The target is an acylphosphatase from Streptococcaceae, a small enzyme that hydrolyzes acyl phosphates. The site lies along a helix and the neighboring strands.

Target sequence: MNKVKLNATGRVQGVGFRYMTFQLANRLSIKGTVKNESDGSVTIFAQSDDKLSLQKFISEVRKSPSPYGRVDYLDVKIDNSPDFDDFQMLN

Starting 70-residue minibinder: NENEDEGKDKLIAIIKTKKFLALVFKAGKRFSAFVAVLEGDKPPFAIELKNVTEENVEEAATKKIESILQ

Computed backbone of the complex, before any changes:
């Protein structure tokens, strides 16, 4: 299981970013979560056994999964969270 | 399960630039990178990294990817 933690900054809240991230994750069979942070950023945990699916997910998040959003910076780090069973939008 | 040495790929590094994002994997003594191109519409690709160590693999991968994208 390959695991990353993403933090996106830019126009990423109030533009359907979490919802489109959730839809993208389901299309690529990514497990994890997406959550708005109080500082205006969005944090994503993403896990997959498929390296290409994980790479595609990160790439699409960097390009913004929402046509109304804009990612100015995406922090990407290796993560060691326990396995997720699905992908969830958190508040 | 995270097996440390035998036949299992492990994500060990992430390289991010304005032009690309690379996931660096180690499998035994082999290193590879899976690369997404962030500027333009070039498809993602993979490379093998030879004669590298965990300590220098990020620098080596960056140089090779930049050469490919040039």
């Amino acid at each position: 299981m390959n695991k990353v933690k993403l933090n996106a900054t830019g126009r990423v809240q109030g533009v359907g970013f979490r919802y489109m991230t959730f839809q993208l994750a389901n299309r690529l069979s990514i497990k994890g979560t997406v959550k708005n942070e109080s500082d205006g950023s969005v944090t994503i945990f993403a896990q997959s056994d498929d390296k290409l699916s994980l790479q595609k997910f990160i790439s699409e998040v960097r390009k913004s999964p929402s046509p109304y959003g804009r990612v100015d910076y995406l922090d990407v780090k290796i993560d060691n969270s326990p396995d997720f069973d699905d992908f969830q939008m958190l508040n | 399960n995270e097996n440390e040495d035998e036949g299992k790929d492990k994500l060990i590094a992430i390289i991010k630039t304005k032009k690309f994002l690379a996931l660096v994997f180690k499998a035994g003594k082999r290193f590879s990178a899976f690369v997404a191109v962030l500027e333009g519409d070039k498809p993602p690709f993979a490379i093998e990294l030879k004669n590298v160590t965990e300590e220098n693999v990020e620098e080596a991968a960056t140089k090779k990817i930049e050469s490919i994208l040039q």

All structures and effects on binding here are computed, not measured, and reflect how a structure prediction model judges the interface. Each candidate makes one replacement in the working design, the best binder so far.

## Candidate 1

I14D changes the binder's first strand. The starting design has no reliable pose, so Ile14 has no assignable contacts. Is this replacement neutral for predicted binding?

Prediction: No, it's detrimental. The pose remains uncertain, so contacts cannot explain the decline.

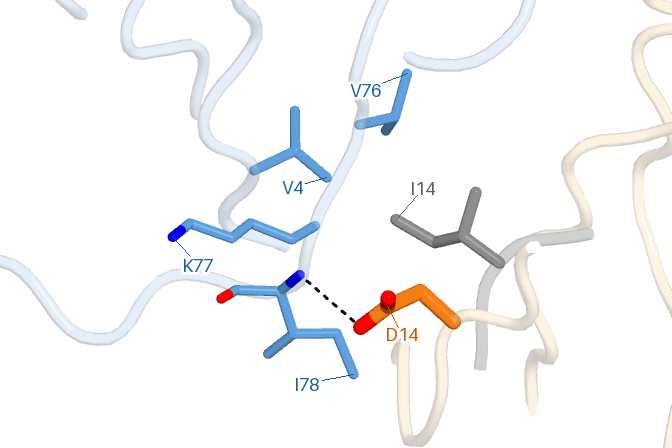
I14D near target Val4, Val76, Lys77 and Ile78, with the old side chain gray, the new one orange and target residues blue. These views use one predicted model apiece and draw its polar contacts as dashes; some don't hold up in repeat predictions, and the text doesn't count them.

## Candidate 2

K16S shortens the binder's Lys16, on the same strand and also without assignable contacts. True or false: this would favor modelled binding.

Prediction: True. The binder now settles into a pose, although Ser16 makes no lasting target contact. Losing a long, positive side chain may relieve repulsion from target Arg62. K16S enters the working design.

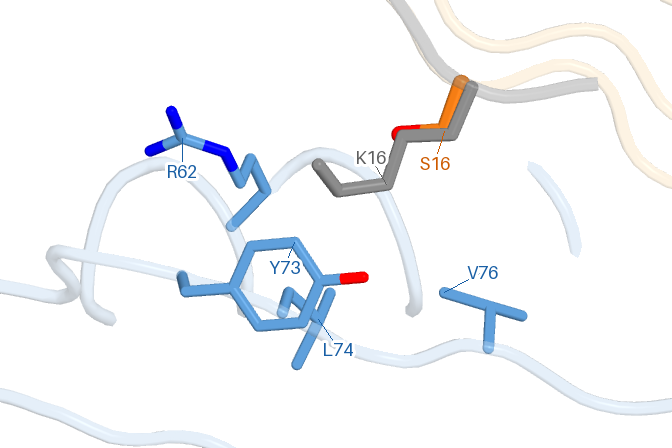
K16S with target Arg62, Tyr73, Leu74 and Val76.

## Candidate 3

L23Q replaces a second-strand leucine that rests against target Leu54, Gln55 and Ile58. Would it be a gain or a loss for predicted binding?

Prediction: A large loss. The binder no longer docks convincingly, probably because a polar amide suits this largely hydrophobic patch poorly.

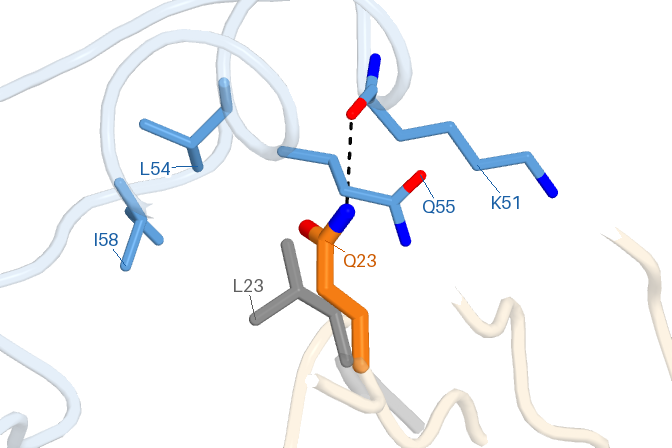
L23Q with target Lys51, Leu54, Gln55 and Ile58.

## Candidate 4

F25Q removes a second-strand ring that touches target Asn2 and Lys51. Would the modelled binder be worse or better at binding?

Prediction: Worse. Its placement becomes uncertain. Glutamine presumably lacks the broad, flat surface that a ring offers these side chains.

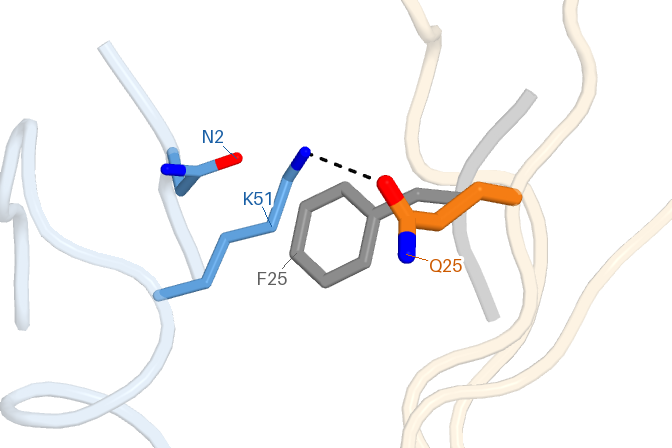
F25Q beside target Asn2 and Lys51.

## Candidate 5

L11P replaces a first-strand leucine lying against target Ile78. With proline there, would the computed complex be more or less stable?

Prediction: Much less stable. No dependable pose emerges. Proline lacks a backbone amide hydrogen and may distort the strand, besides giving up leucine's contact.

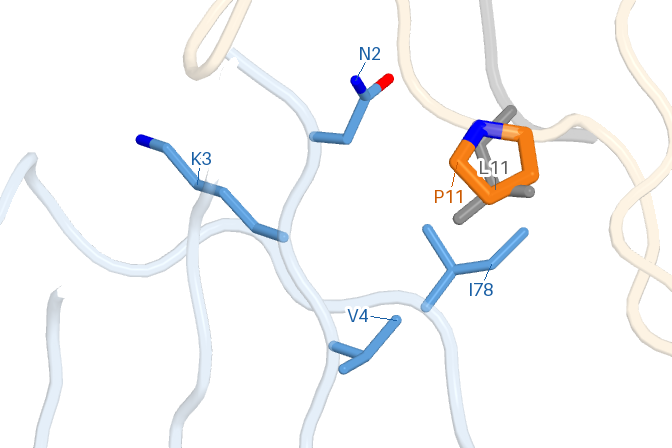
L11P laid onto the earlier design's pose, with target Asn2, Lys3, Val4 and Ile78.

## Candidate 6

I14M alters the binder's Ile14, which in the working design meets target Val76, Lys77 and Ile78. Is the change neutral as far as predicted binding goes?

Prediction: No, it's strongly detrimental. The pose is unresolved. Methionine is also hydrophobic, which suggests that isoleucine's compact, strand-favoring branched shape matters.

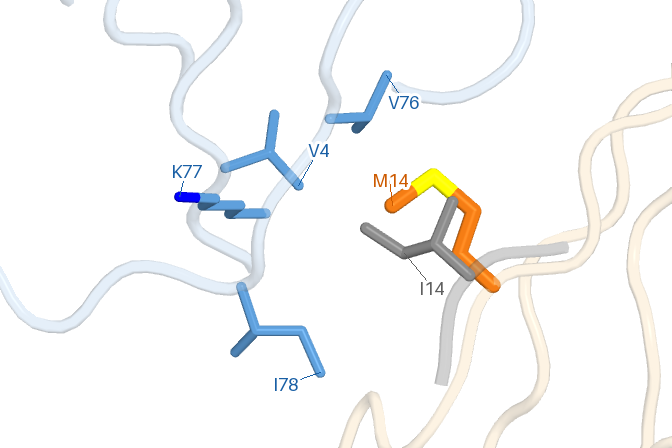
I14M with target Val4, Val76, Lys77 and Ile78.

## Candidate 7

L23Y puts a ring where the binder's Leu23 meets target Leu54, Gln55 and Ile58. True or false: this is expected to favor binding.

Prediction: False; it would greatly disfavor binding. The binder has no clear placement. Tyrosine is probably too bulky, and alongside the glutamine result this suggests a need for a medium-sized nonpolar side chain.

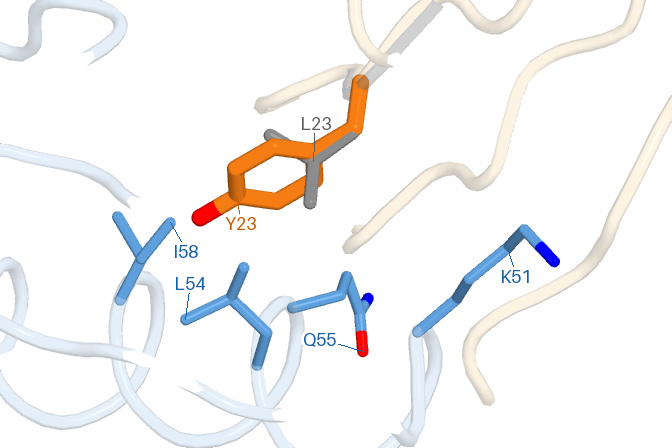
L23Y superimposed on the earlier design's pose, with target Lys51, Leu54, Gln55 and Ile58.

## Candidate 8

S16I replaces the binder's Ser16, which has no consistent partner on the target. Would modelled binding gain or lose?

Prediction: A large gain. Ile16 nestles against target Arg62, Leu74 and Val76, and the binder's Ile14 now also reaches target Val4. Isoleucine likely covers a nonpolar patch that serine is too small, and lysine too polar, to use. S16I is carried forward.

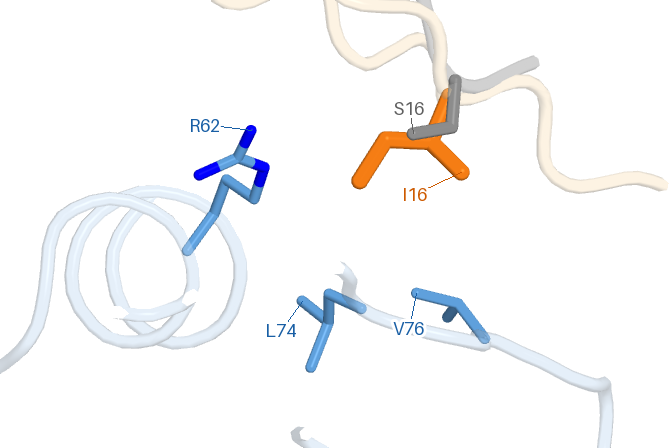
S16I with target Arg62, Leu74 and Val76.

## Candidate 9

F25Y adds a hydroxyl to the binder ring that contacts target Asn2 and Lys51. Hypothetically, would predicted binding be worse or better?

Prediction: Neither, to any clear degree. Tyr25 keeps the contact with target Lys51 but not Asn2. Given glutamine's poorer showing, the ring seems to be what counts. Phe25 stays.

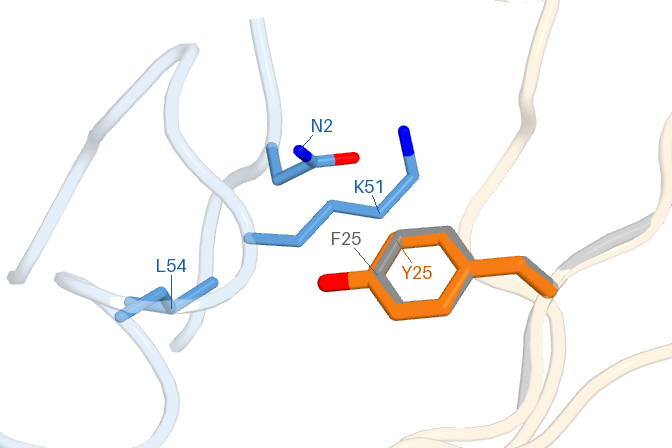
F25Y with target Asn2, Lys51 and Leu54.

## Candidate 10

A36Y enlarges a third-strand alanine that sits against target Gln55. If it went into the binder, would the modelled complex be more or less stable?

Prediction: Far less stable. The docking becomes unreliable, probably because tyrosine cannot fit where the binder's sheet approaches the target helix.

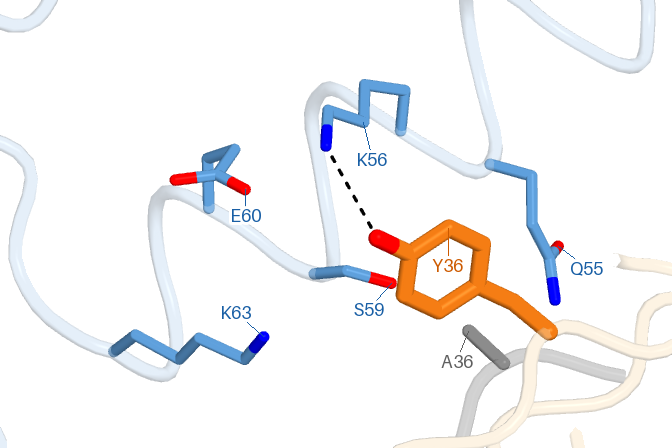
A36Y with target Gln55, Lys56, Ser59, Glu60 and Lys63.

## Candidate 11

F34W widens a third-strand ring that leans on target Lys51 and Leu52. Is this neutral for computed binding?

Prediction: Yes, roughly neutral. Trp34 touches only target Lys51, while the binder's Ile14 loses target Val4 and its Ile16 loses target Val76. The larger ring may offset these losses. Phe34 is retained.

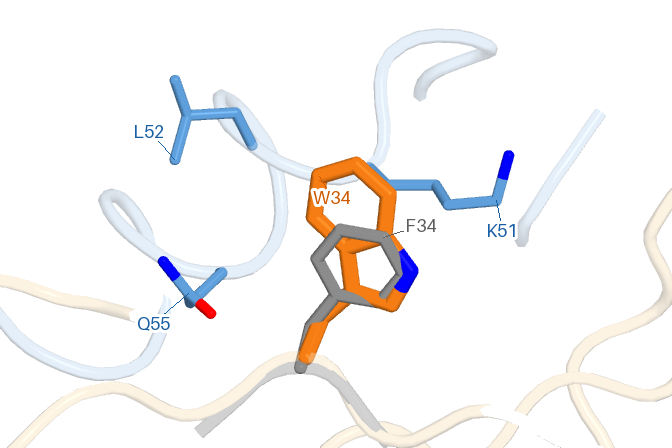
F34W with target Lys51, Leu52 and Gln55.

## Candidate 12

V37D puts a negative charge in place of a third-strand valine that only grazes target Lys63. True or false: this would favor predicted binding.

Prediction: False; binding would be essentially unaffected. Asp37 also just brushes that lysine, so the position is probably too peripheral to matter much. Val37 stays.

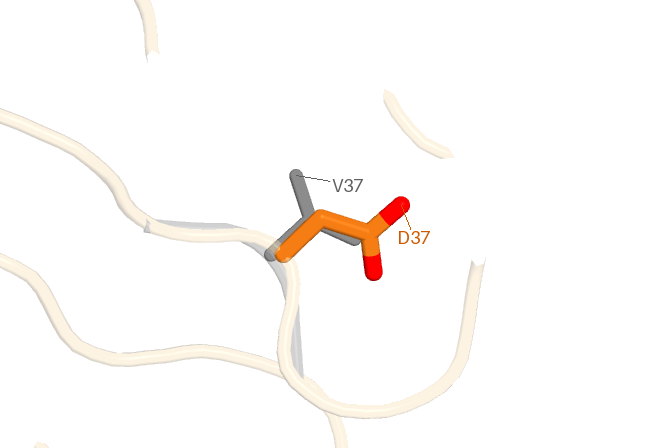
V37D, with no target residue close enough to be drawn.

## Candidate 13

L38Q replaces a binder loop leucine in contact with target Ser59 and Arg62. Should we expect a gain or a loss for binding?

Prediction: A large loss. Gln38 still lies against target Arg62 and hydrogen bonds to it, and the backbone of binder Thr17 gains a hydrogen bond there too. However, the contact with target Ser59 disappears, binder Ile14 loses target Val4, and binder Ile16 loses target Leu74. The new bonds apparently cannot repay the lost packing.

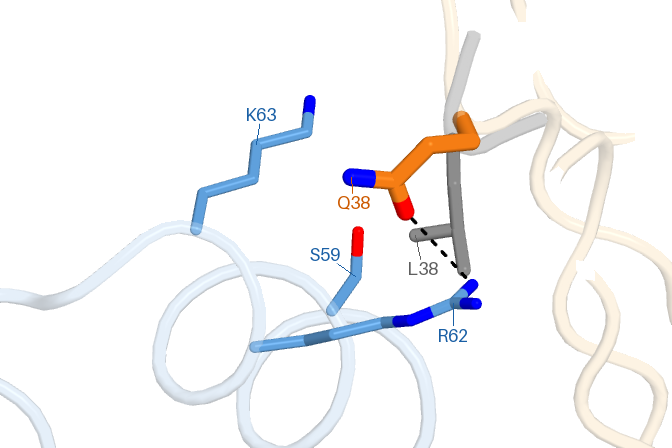
L38Q with target Ser59, Arg62 and Lys63.

## Candidate 14

A46E changes a fourth-strand alanine with no persistent target contact. Would it make the modelled binder worse or better at binding?

Prediction: Better. Glu46 has no regular partner on the target either, so contacts do not explain the gain. Its negative charge might complement the positively charged site from a distance. A46E joins the working design.

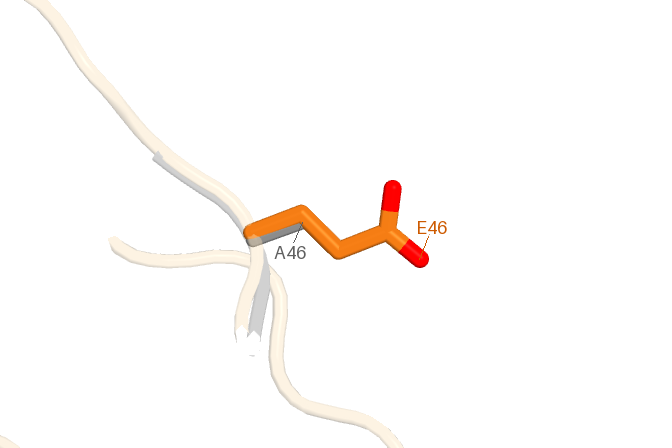
A46E, with no target residue near enough to show.

## Candidate 15

A13K lengthens a first-strand alanine that scarcely reaches target Ile78. Would the predicted complex be more or less stable?

Prediction: About equally stable. Lys13 makes similarly marginal contact, probably because it points away from the face that carries the binder's Ile14. Ala13 stays.

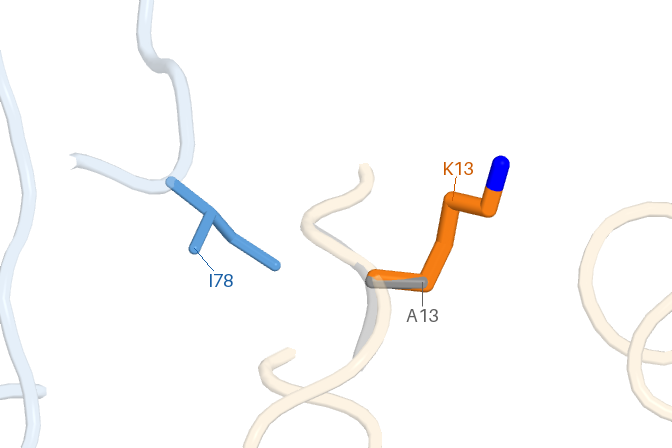
A13K near target Ile78.

## Candidate 16

I14W replaces the binder isoleucine that now fits against target Val4, Val76, Lys77 and Ile78. Is this neutral for modelled binding?

Prediction: No, it's highly detrimental. No trustworthy pose remains. Tryptophan is likely too large, and together with aspartate and methionine it suggests that this spot selects for both shape and nonpolar character.

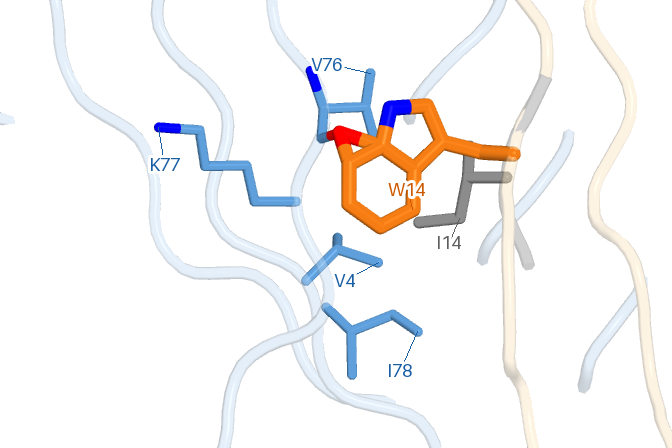
I14W with target Val4, Val76, Lys77 and Ile78.

## What the target wants

The best design is candidate 14, which is K16I+A46E relative to the start. It has a confidently modelled interface and far better predicted binding than the starting design.

Final sequence: NENEDEGKDKLIAIIITKKFLALVFKAGKRFSAFVAVLEGDKPPFEIELKNVTEENVEEAATKKIESILQ

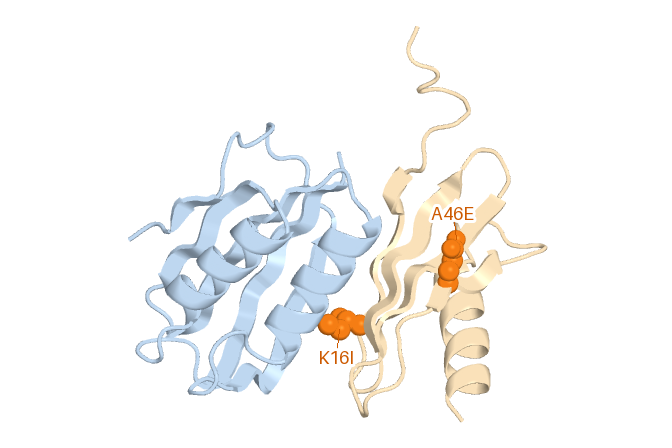
The final complex, with the target pale blue, the binder pale orange and side chains that differ from the start as orange spheres.

The predictions favor a binder sheet with closely fitted hydrophobic side chains. Facing the target's strands, they favor branched aliphatic residues: Leu11 against target Ile78, Ile14 against target Val4 and Val76 to Ile78, and Ile16 spanning target Leu74, Val76 and the helix's Arg62.

Along the target helix, they favor leucine at binder positions 23 and 38, a small residue at 36 and an aromatic ring at 25, while phenylalanine and tryptophan serve about equally at 34. The binder's Leu21 also contacts this helix, and its Asp9 forms a salt bridge with target Lys51, but no candidate tests either.

Charge is tolerated at peripheral binder positions 13 and 37, and glutamate is favored at 46. The predictions argue against proline at 11, polar replacements at 14, 23 or 38, glutamine at 25, lysine at 16, large rings at 14, 23 or 36, and even methionine at 14.